Engineer: The target is pyridoxamine 5'-phosphate oxidase from Heliobacterium: MKEAIEFLNAHKTGCFATVENGKPRVRPWAFMLEDGGKFWFCTANNKDVYRQLKENPHMEFTSWEVFTIFRISGEVKFSQDIEMKKKILEENPGLKSLYGANDPVFEIFYLEHGNISFAGKTYEF

The starting nanobody, numbered sequentially along its chain, is: QVQLVESGGGLVQVGGSLRLSCVVSGSTFSSQDIGWYRQAPGKRREMVADIAFPLVLIYAGSVKGRFTISRDNAKKTSYLQMNNVKPEDTGVYYCRLGEDKVYWGQGTQVTVSS

Here is the predicted structure of the unmutated complex.
């Protein structure tokens, strides 16, 4: 699993899937950071992703390079942890110039349990 | 009312550079996708570059490595830095805001001359 996390940190941009009324929705999205076994993402509370995850917390994110595919899935939880918002912004420097940790629209969420598929192997966490 | 105003177009020599700006008013801007599209005479409007929230940068293959999209949320402005321009880059450039409800600017002409 260490190699899968290293791949994810090197390939943060990919596709993010959610559920709306029992049907799949997908769009380009980005992974933020892994910390203490939690995989963190962000959104804005006026985006469809936020509404969709509040109604159904199931997601999948995939990123890839040439012949290597990473997938992660599970049920997300939202967090209001201001220190984690700050850390996410610091670890993703382009975002820090665009968003503040105290912006009322800025929301963070994480996976603590789920499944990872990487390089032909599957991990449950 | 949401308004998008493009600027910075004009005549540029092949191999030269140009920076386009799109100023947005009447929206929060920071949570919305912002992108640049172009249309040459007789062709369909095509995507050039897009910033999907939070900061997913998407480029048309024809401009990768030459163009850079950026945004300044404090100024509610998106920029398209066009480097090493080619004759094929000639067209009207439009900015586009949003995902569900989409807003377009009026466009700014870019003409690449030899």
């Amino acid at each position: 699993m260490k190699e899968a996390i290293e791949f994810l940190n090197a390939h943060k941009t990919g596709c993010f899937a959610t559920v709306e009324n029992g049907k799949p929705r997908v769009r380009p999205w980005a992974f933020m950071l892994e910390d203490g076994g939690k995989f963190w993402f962000c959104t804005a509370n006026n985006k469809d992703v936020y509404r969709q995850l509040k109604e159904n917390p199931h997601m999948e994110f995939t990123s890839w390079e040439v012949f290597t595919i990473f997938r992660i899935s599970g049920e997300v939880k939202f967090s209001q942890d201001i220190e984690m918002k700050k850390k996410i912004l610091e670890e993703n420097p382009g975002l820090k110039s665009l968003y503040g940790a105290n912006d009322p629209v800025f929301e963070i969420f994480y996976l603590e349990h789920g499944n990872i598929s990487f390089a032909g192997k599957t991990y449950e966490f | 009312q949401v308004q998008l105003v493009e600027s910075g177009g004009g005549l540029v020599q092949v191999g030269g550079s140009l920076r386009l700006s799109c100023v947005v008013s009447g929206s929060t801007f920071s949570s919305q996708d912002i992108g640049w599209y172009r249309q040459a005479p007789g062709k369909r409007r095509e995507m050039v570059a897009d910033i999907a929230f939070p900061l997913v940068l998407i480029y048309a293959g024809s401009v990768k490595g030459r163009f850079t999209i950026s945004r300044d949320n404090a100024k509610k402005t998106s920029y398209l830095q066009m480097n090493n321009v080619k004759p094929e880059d000639t067209g009207v450039y439009y900015c586009r805001l949003g995902e569900d409800k989409v807003y377009w600017g009026q466009g700014t002409q870019v003409t690449v001359s030899s």

Analyst: None of these binders has been made or tested, so all structures and binding effects are computed predictions.

Engineer: Can S31->Q + L55->V + V56->Y in the binder be regarded as beneficial?

Analyst: No, it is predicted to be highly detrimental. In CDR1, S31 hydrogen-bonds to target N46. In CDR2, L55 rests against target G94, L95 and L98, and V56 against target T13, P28, W29 and A30. The mutant has no reliable bound structure. Valine may be too short at 55, or tyrosine too bulky at 56.

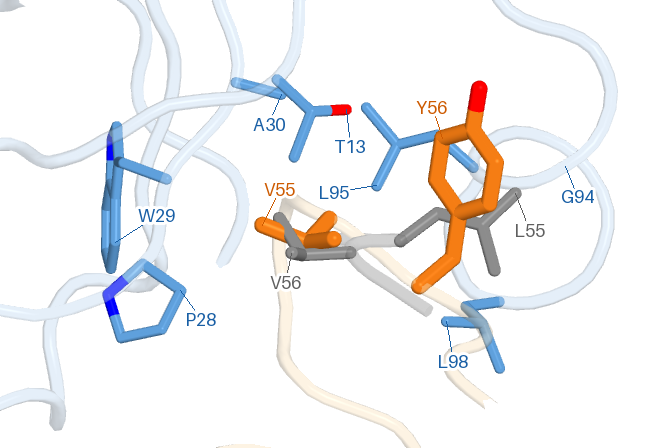
L55->V + V56->Y near target T13, W29, L95 and L98, with old side chains gray, new ones orange and target residues blue. In every panel, a dashed line is a polar contact in that particular model; some don't hold up in repeat predictions, and the text doesn't count them.

Engineer: Does the S31->Y + A52->W + V56->M mutant bind less well than the starting design?

Analyst: No, it is predicted to bind far better, and becomes the parent for further mutations. Y31 loses serine's bond to target N46 but keeps the backbone bond to K47, lies against A44, Y99, D103, V105 and F106, and hydrogen-bonds to D103. In CDR2, W52 covers target P28, which alanine only grazes, while M56 keeps most of valine's contacts. Binder D33 loses its salt bridge to target K47. The added aromatic surface probably outweighs the losses, though no mutation can be credited alone.

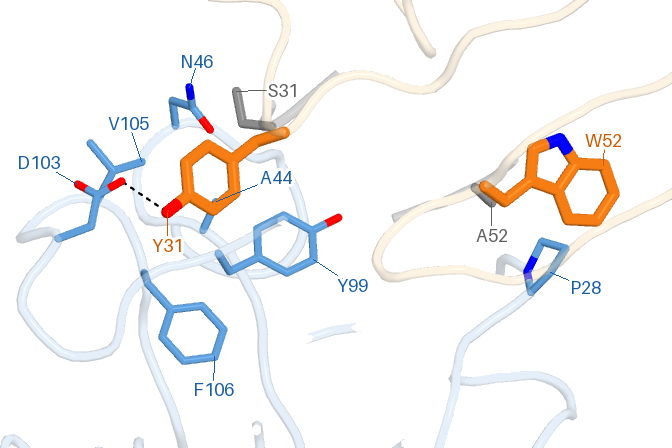
S31->Y + A52->W among target P28, A44, Y99, D103, V105 and F106.

Engineer: Good or bad for binding: S30->Q + E99->K?

Analyst: Very bad, by prediction. S30 only brushes target Y99, but binder E99, in CDR3, forms a salt bridge with target K47. The mutant cannot be placed with confidence, plausibly because lysine turns that attraction into repulsion.

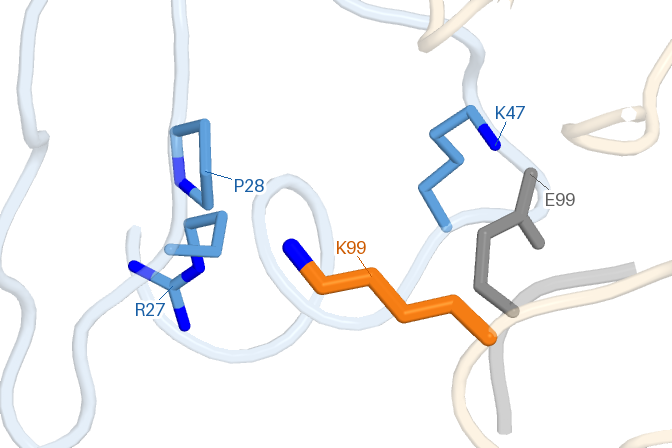
E99->K beside target R27, P28 and K47.

Engineer: Could you say whether S30->M + F53->S is favourable?

Analyst: It is predicted to be strongly unfavourable. The parent's F53, in CDR2, nestles among target W29, C42, T43, K47 and Y99. No dependable pose emerges for the mutant, but serine would presumably leave most of that space empty.

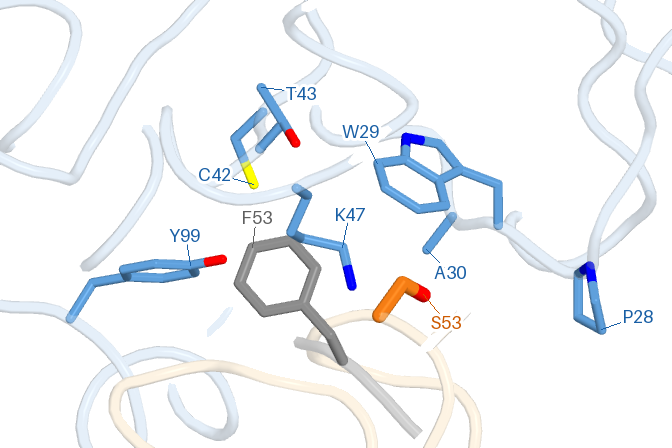
F53->S among target W29, C42, T43, K47 and Y99.

Engineer: Would Y31->F + F53->E + M56->I benefit target engagement?

Analyst: No, the computed effect is a large loss, and the binding geometry is uncertain. Phenylalanine lacks the hydroxyl that Y31 can offer target D103, and isoleucine adds branching near target T13 and W29. Glutamate may be especially costly, putting a charge where the F53 ring sits.

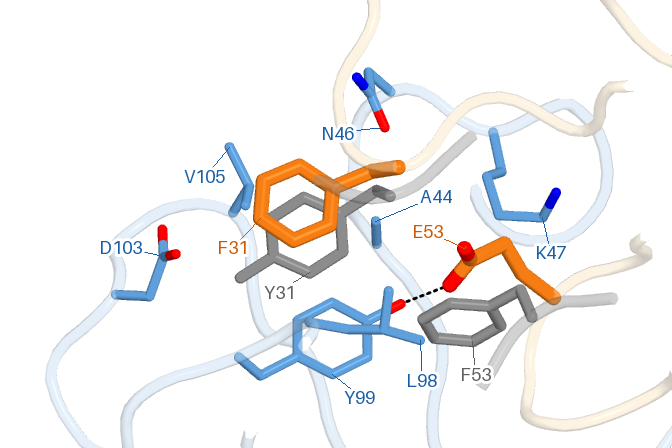
Y31->F + F53->E near target A44, K47, Y99 and D103.

Engineer: Does Y31->I + L55->G + L57->I bind less well than the parent?

Analyst: Yes, far less well in the prediction, with no trustworthy pose. Binder L57 has no persistent target contact to lose. The likelier causes are removing the Y31 ring from the target's V105 and F106 patch and removing the leucine that meets target L95 and L98.

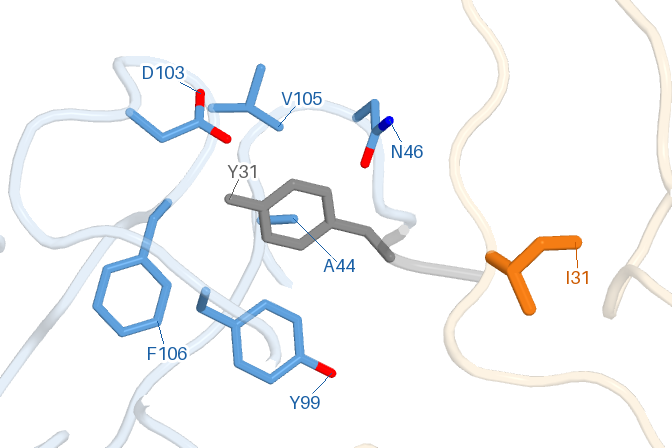
Y31->I, overlaid on the parent's pose, near target Y99, D103, V105 and F106.

Engineer: Is Y31->V + F53->N good or bad for binding?

Analyst: It is predicted to be very bad. Both rings that meet target Y99 are gone, and the mutant finds no convincing position. A small branched side chain and a small amide probably cannot replace their broad surfaces.

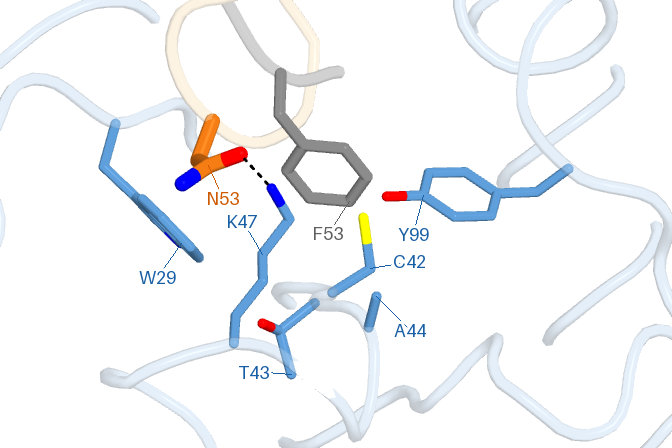
F53->N among target W29, C42, T43, K47 and Y99.

Engineer: Is Y31->D + P54->M + L55->Y a favourable change?

Analyst: No, it is computed to be very unfavourable. The parent's P54 fits against target C42, L95 and Y99, and the mutant's contacts are uncertain. Losing proline may loosen CDR2, tyrosine may crowd the target helix carrying L95, and aspartate may repel target D103.

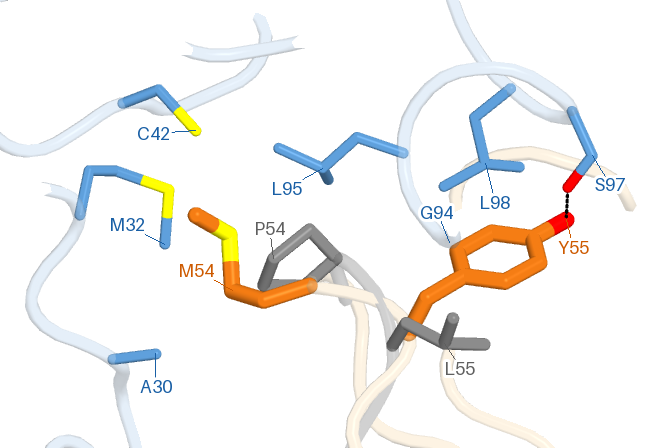
P54->M + L55->Y near target A30, C42, L95 and L98.

Engineer: Can Y31->N + M56->V be considered beneficial?

Analyst: No, predicted binding falls sharply. N31 hydrogen-bonds to target N46 and keeps the backbone bond to K47, but gives up tyrosine's whole patch, including the D103 bond. Binder F53 also leaves target C42, and P54 leaves target L95. V56 touches the same residues as methionine, so position 31 is the likelier cause.

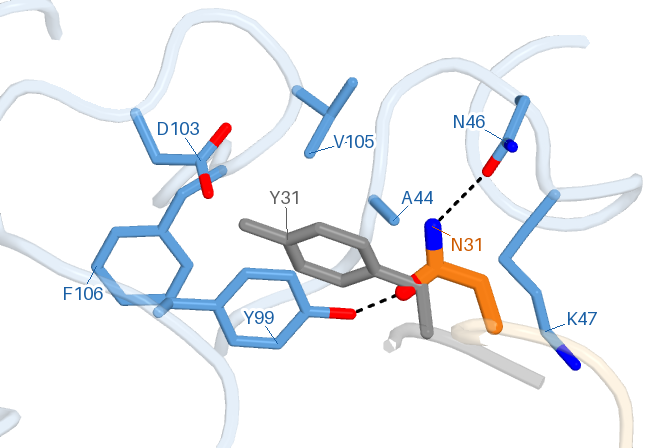
Y31->N near target N46, K47, D103, V105 and F106.

Engineer: Does the D33->N + M56->V mutant bind less well than the parent?

Analyst: No, it is predicted to bind better, and both mutations join the parent. In CDR1, N33 just reaches target K47, where aspartate has no stable contact. V56 keeps target T13 and W29 but leaves P28. Binder I58 now meets that proline and W52 gains target R27, while P54 packs less against target Y99. The smaller valine may let CDR2 resettle, but these contacts do not show which mutation matters.

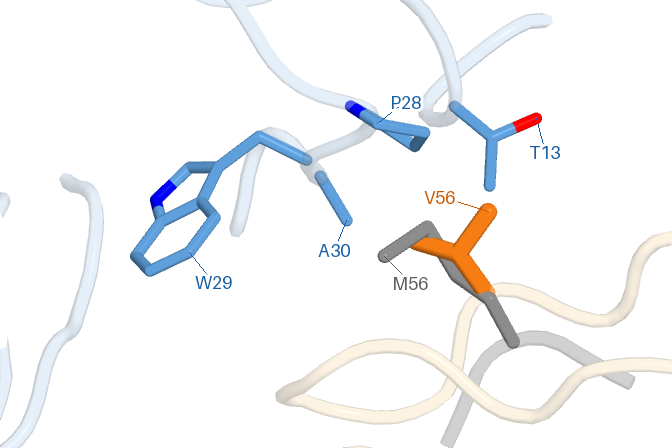
M56->V beside target T13, P28, W29 and A30.

Engineer: Good or bad: Y31->A + F53->E + V56->I?

Analyst: Very bad for predicted binding, with no credible pose. Isoleucine adds just one carbon near target T13 and W29. Cutting Y31 back to a methyl group and placing an acid in the F53 pocket seem the greater disruptions.

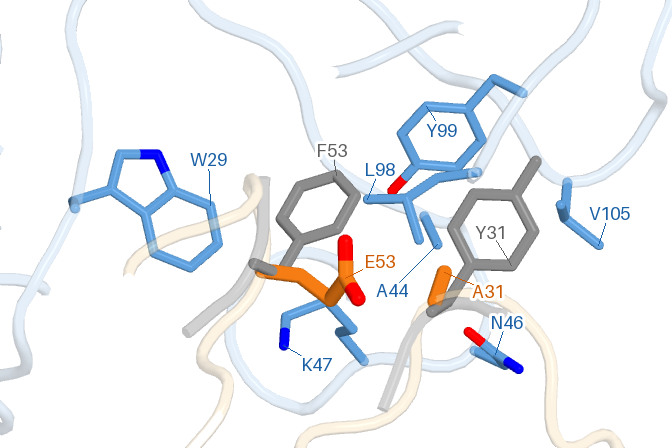
Y31->A + F53->E near target W29, A44, K47, Y99 and V105.

Engineer: Could you say whether Y31->F + L55->N favours binding?

Analyst: The prediction is strongly unfavourable. F31 covers the same patch as tyrosine but loses the hydrogen bond to target D103. N55 leaves target G94 and sets a polar amide against L95 and L98, while binder P54 loses target L95. The missing hydroxyl, the polarity mismatch or both could be responsible.

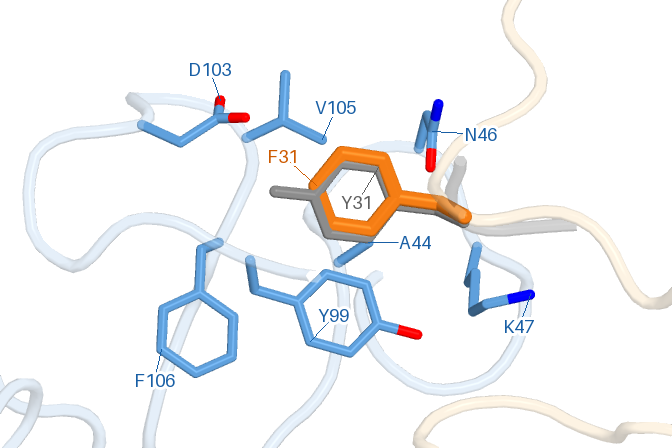
Y31->F among target A44, Y99, D103, V105 and F106.

Engineer: Is T28->K + L55->I beneficial for engaging the target?

Analyst: No, it is predicted to be detrimental. Binder position 28, in CDR1, makes no lasting contact either way, and I55 still meets target G94, L95 and L98. However, W52 loses target R27 and P54 loses target L95. Isoleucine branches closer to the backbone and may nudge the loop, though lysine's charge could also matter.

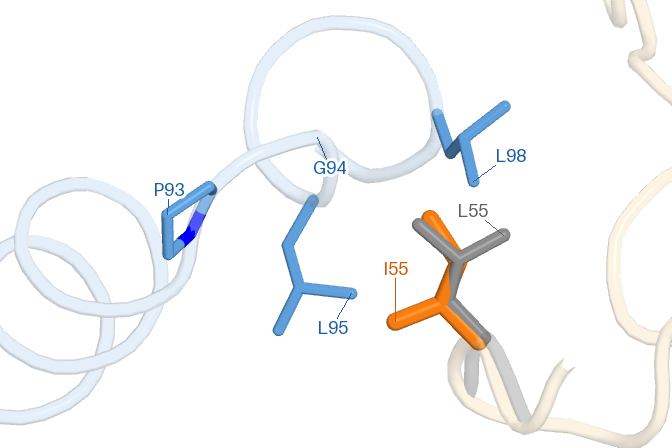
L55->I beside target P93, G94, L95 and L98.

Engineer: Does T28->S + Y31->L + L55->A bind less well than the parent?

Analyst: Yes, it is expected to bind far less well, and its placement is unresolved. Leucine at 31 is hydrophobic but offers neither a flat ring nor a hydroxyl for target D103. Alanine at 55 probably falls short of the target's L95 and L98.

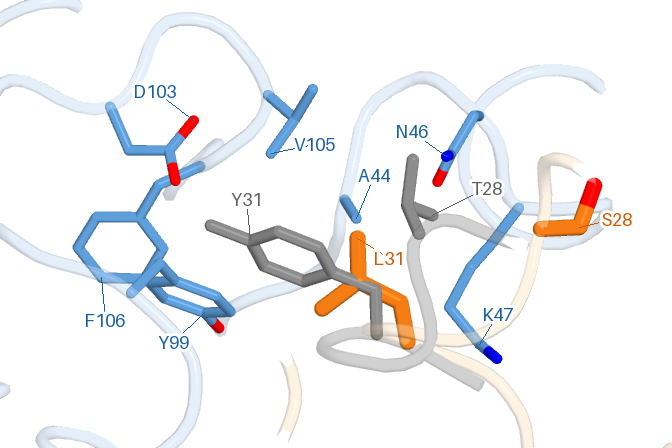
T28->S + Y31->L with target A44, Y99, D103 and V105.

Engineer: Is W52->T + F53->D + L55->D good or bad?

Analyst: Very bad, according to the prediction. In the parent these large side chains span target R27 and P28, the W29 pocket and the L95 helix. The mutant has no reliable pose. Threonine offers less surface, and the aspartates would probably pay heavily for shedding water against nonpolar neighbours.

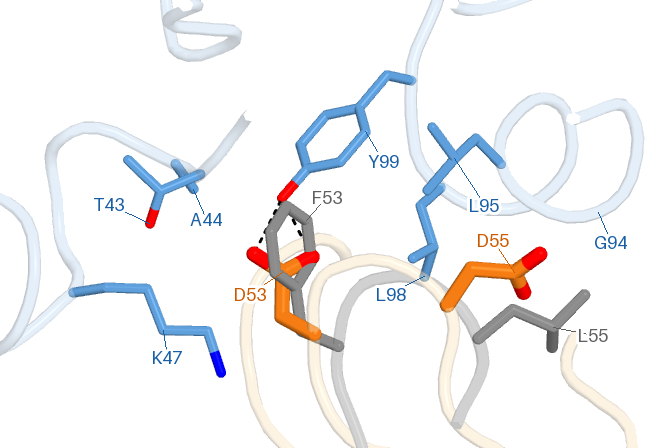
F53->D + L55->D near target T43, K47, L95, L98 and Y99.

Engineer: Would T28->I + S30->D + Y31->R be favourable?

Analyst: No, modelled binding is much worse. I28 has no consistent contact and D30 only skims target Y99, as in the parent. R31 touches target N46 and V105 but loses the rest of tyrosine's patch, forming no salt bridge with D103 despite its charge. A new hydrogen bond from binder N33 to target K47 apparently cannot compensate.

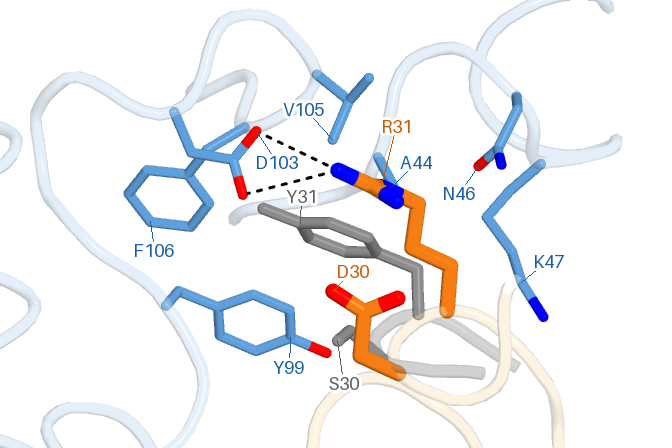
S30->D + Y31->R near target N46, K47, Y99, D103 and V105.

Engineer: Can Y31->L + F53->L be regarded as beneficial?

Analyst: No, it is predicted to do substantial harm. L31 reaches only target N46 and V105, and L53 abandons the phenylalanine pocket for target L98. Binder P54 loses its backbone bond to target Y99, and L55 loses target L98. This suggests that hydrophobicity without the rings' size and shape is insufficient.

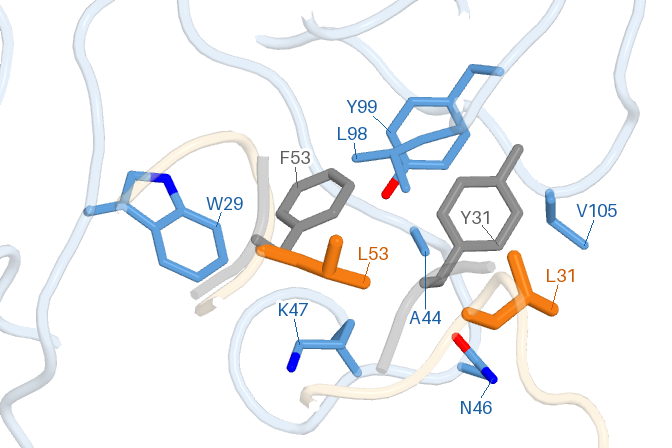
Y31->L + F53->L near target W29, N46, L98, Y99 and V105.

Engineer: Does F53->T + D100->E bind less well than the parent?

Analyst: Yes, far less well by prediction. T53 hydrogen-bonds to target K47 and touches L98, but loses the ring's packing. In CDR3, E100 loses aspartate's salt bridge to target R25 and presses against the like-charged target D48. Binder Y31 also loses target F106 and its backbone bond to K47. Either mutation could account for the drop.

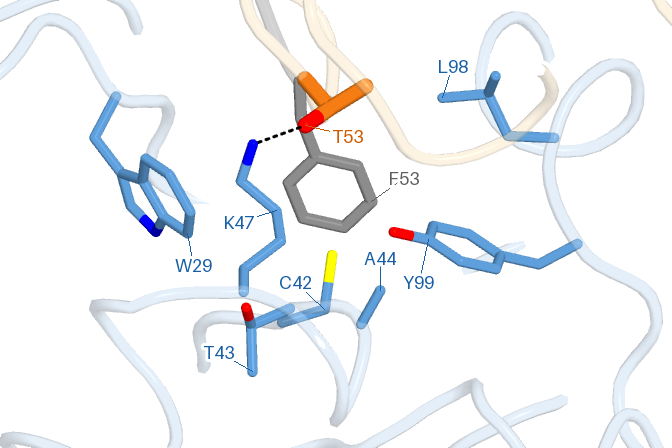
F53->T among target W29, C42, K47, L98 and Y99.

Engineer: Which design is best overall?

Analyst: The one carrying S31->Y + D33->N + A52->W, with position 56 back at valine. It is predicted to bind far better than the start, with a confidently modelled interface: QVQLVESGGGLVQVGGSLRLSCVVSGSTFSYQNIGWYRQAPGKRREMVADIWFPLVLIYAGSVKGRFTISRDNAKKTSYLQMNNVKPEDTGVYYCRLGEDKVYWGQGTQVTVSS

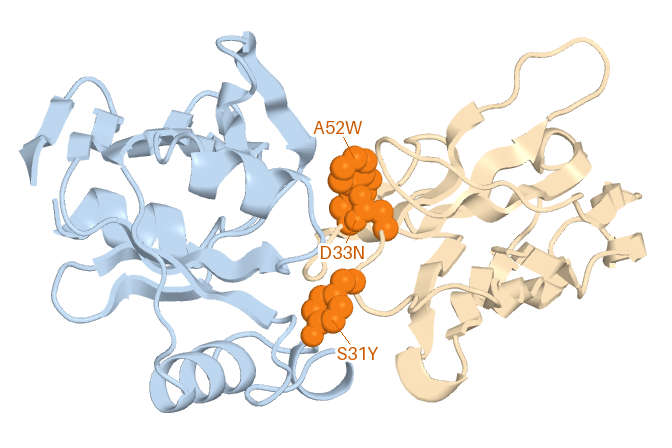
The final complex, with the target pale blue, the binder pale orange and side chains that differ from the start as orange spheres.

Engineer: What does this target want from a binder?

Analyst: The predictions favour aromatic rings at binder positions 31 and 53: tyrosine to cover the target patch around V105 and bond to D103, and phenylalanine to fill the pocket by W29, C42 and Y99. Around them, they favour a hydrophobic CDR2, with W52 on target R27 and P28, P54 and L55 against the L95 helix, and a modest side chain such as valine at 56.

At the edges, the preferred design has neutral N33, with E99 paired to target K47 and D100 to target R25. Its framework residues R71 and N73 also meet target L98, though neither is varied here.

The predictions argue against replacing either ring with an aliphatic or polar side chain, making 55 small or polar, and putting a positive charge at binder position 99. Every mutant combines mutations, so each preference for a single position remains an inference.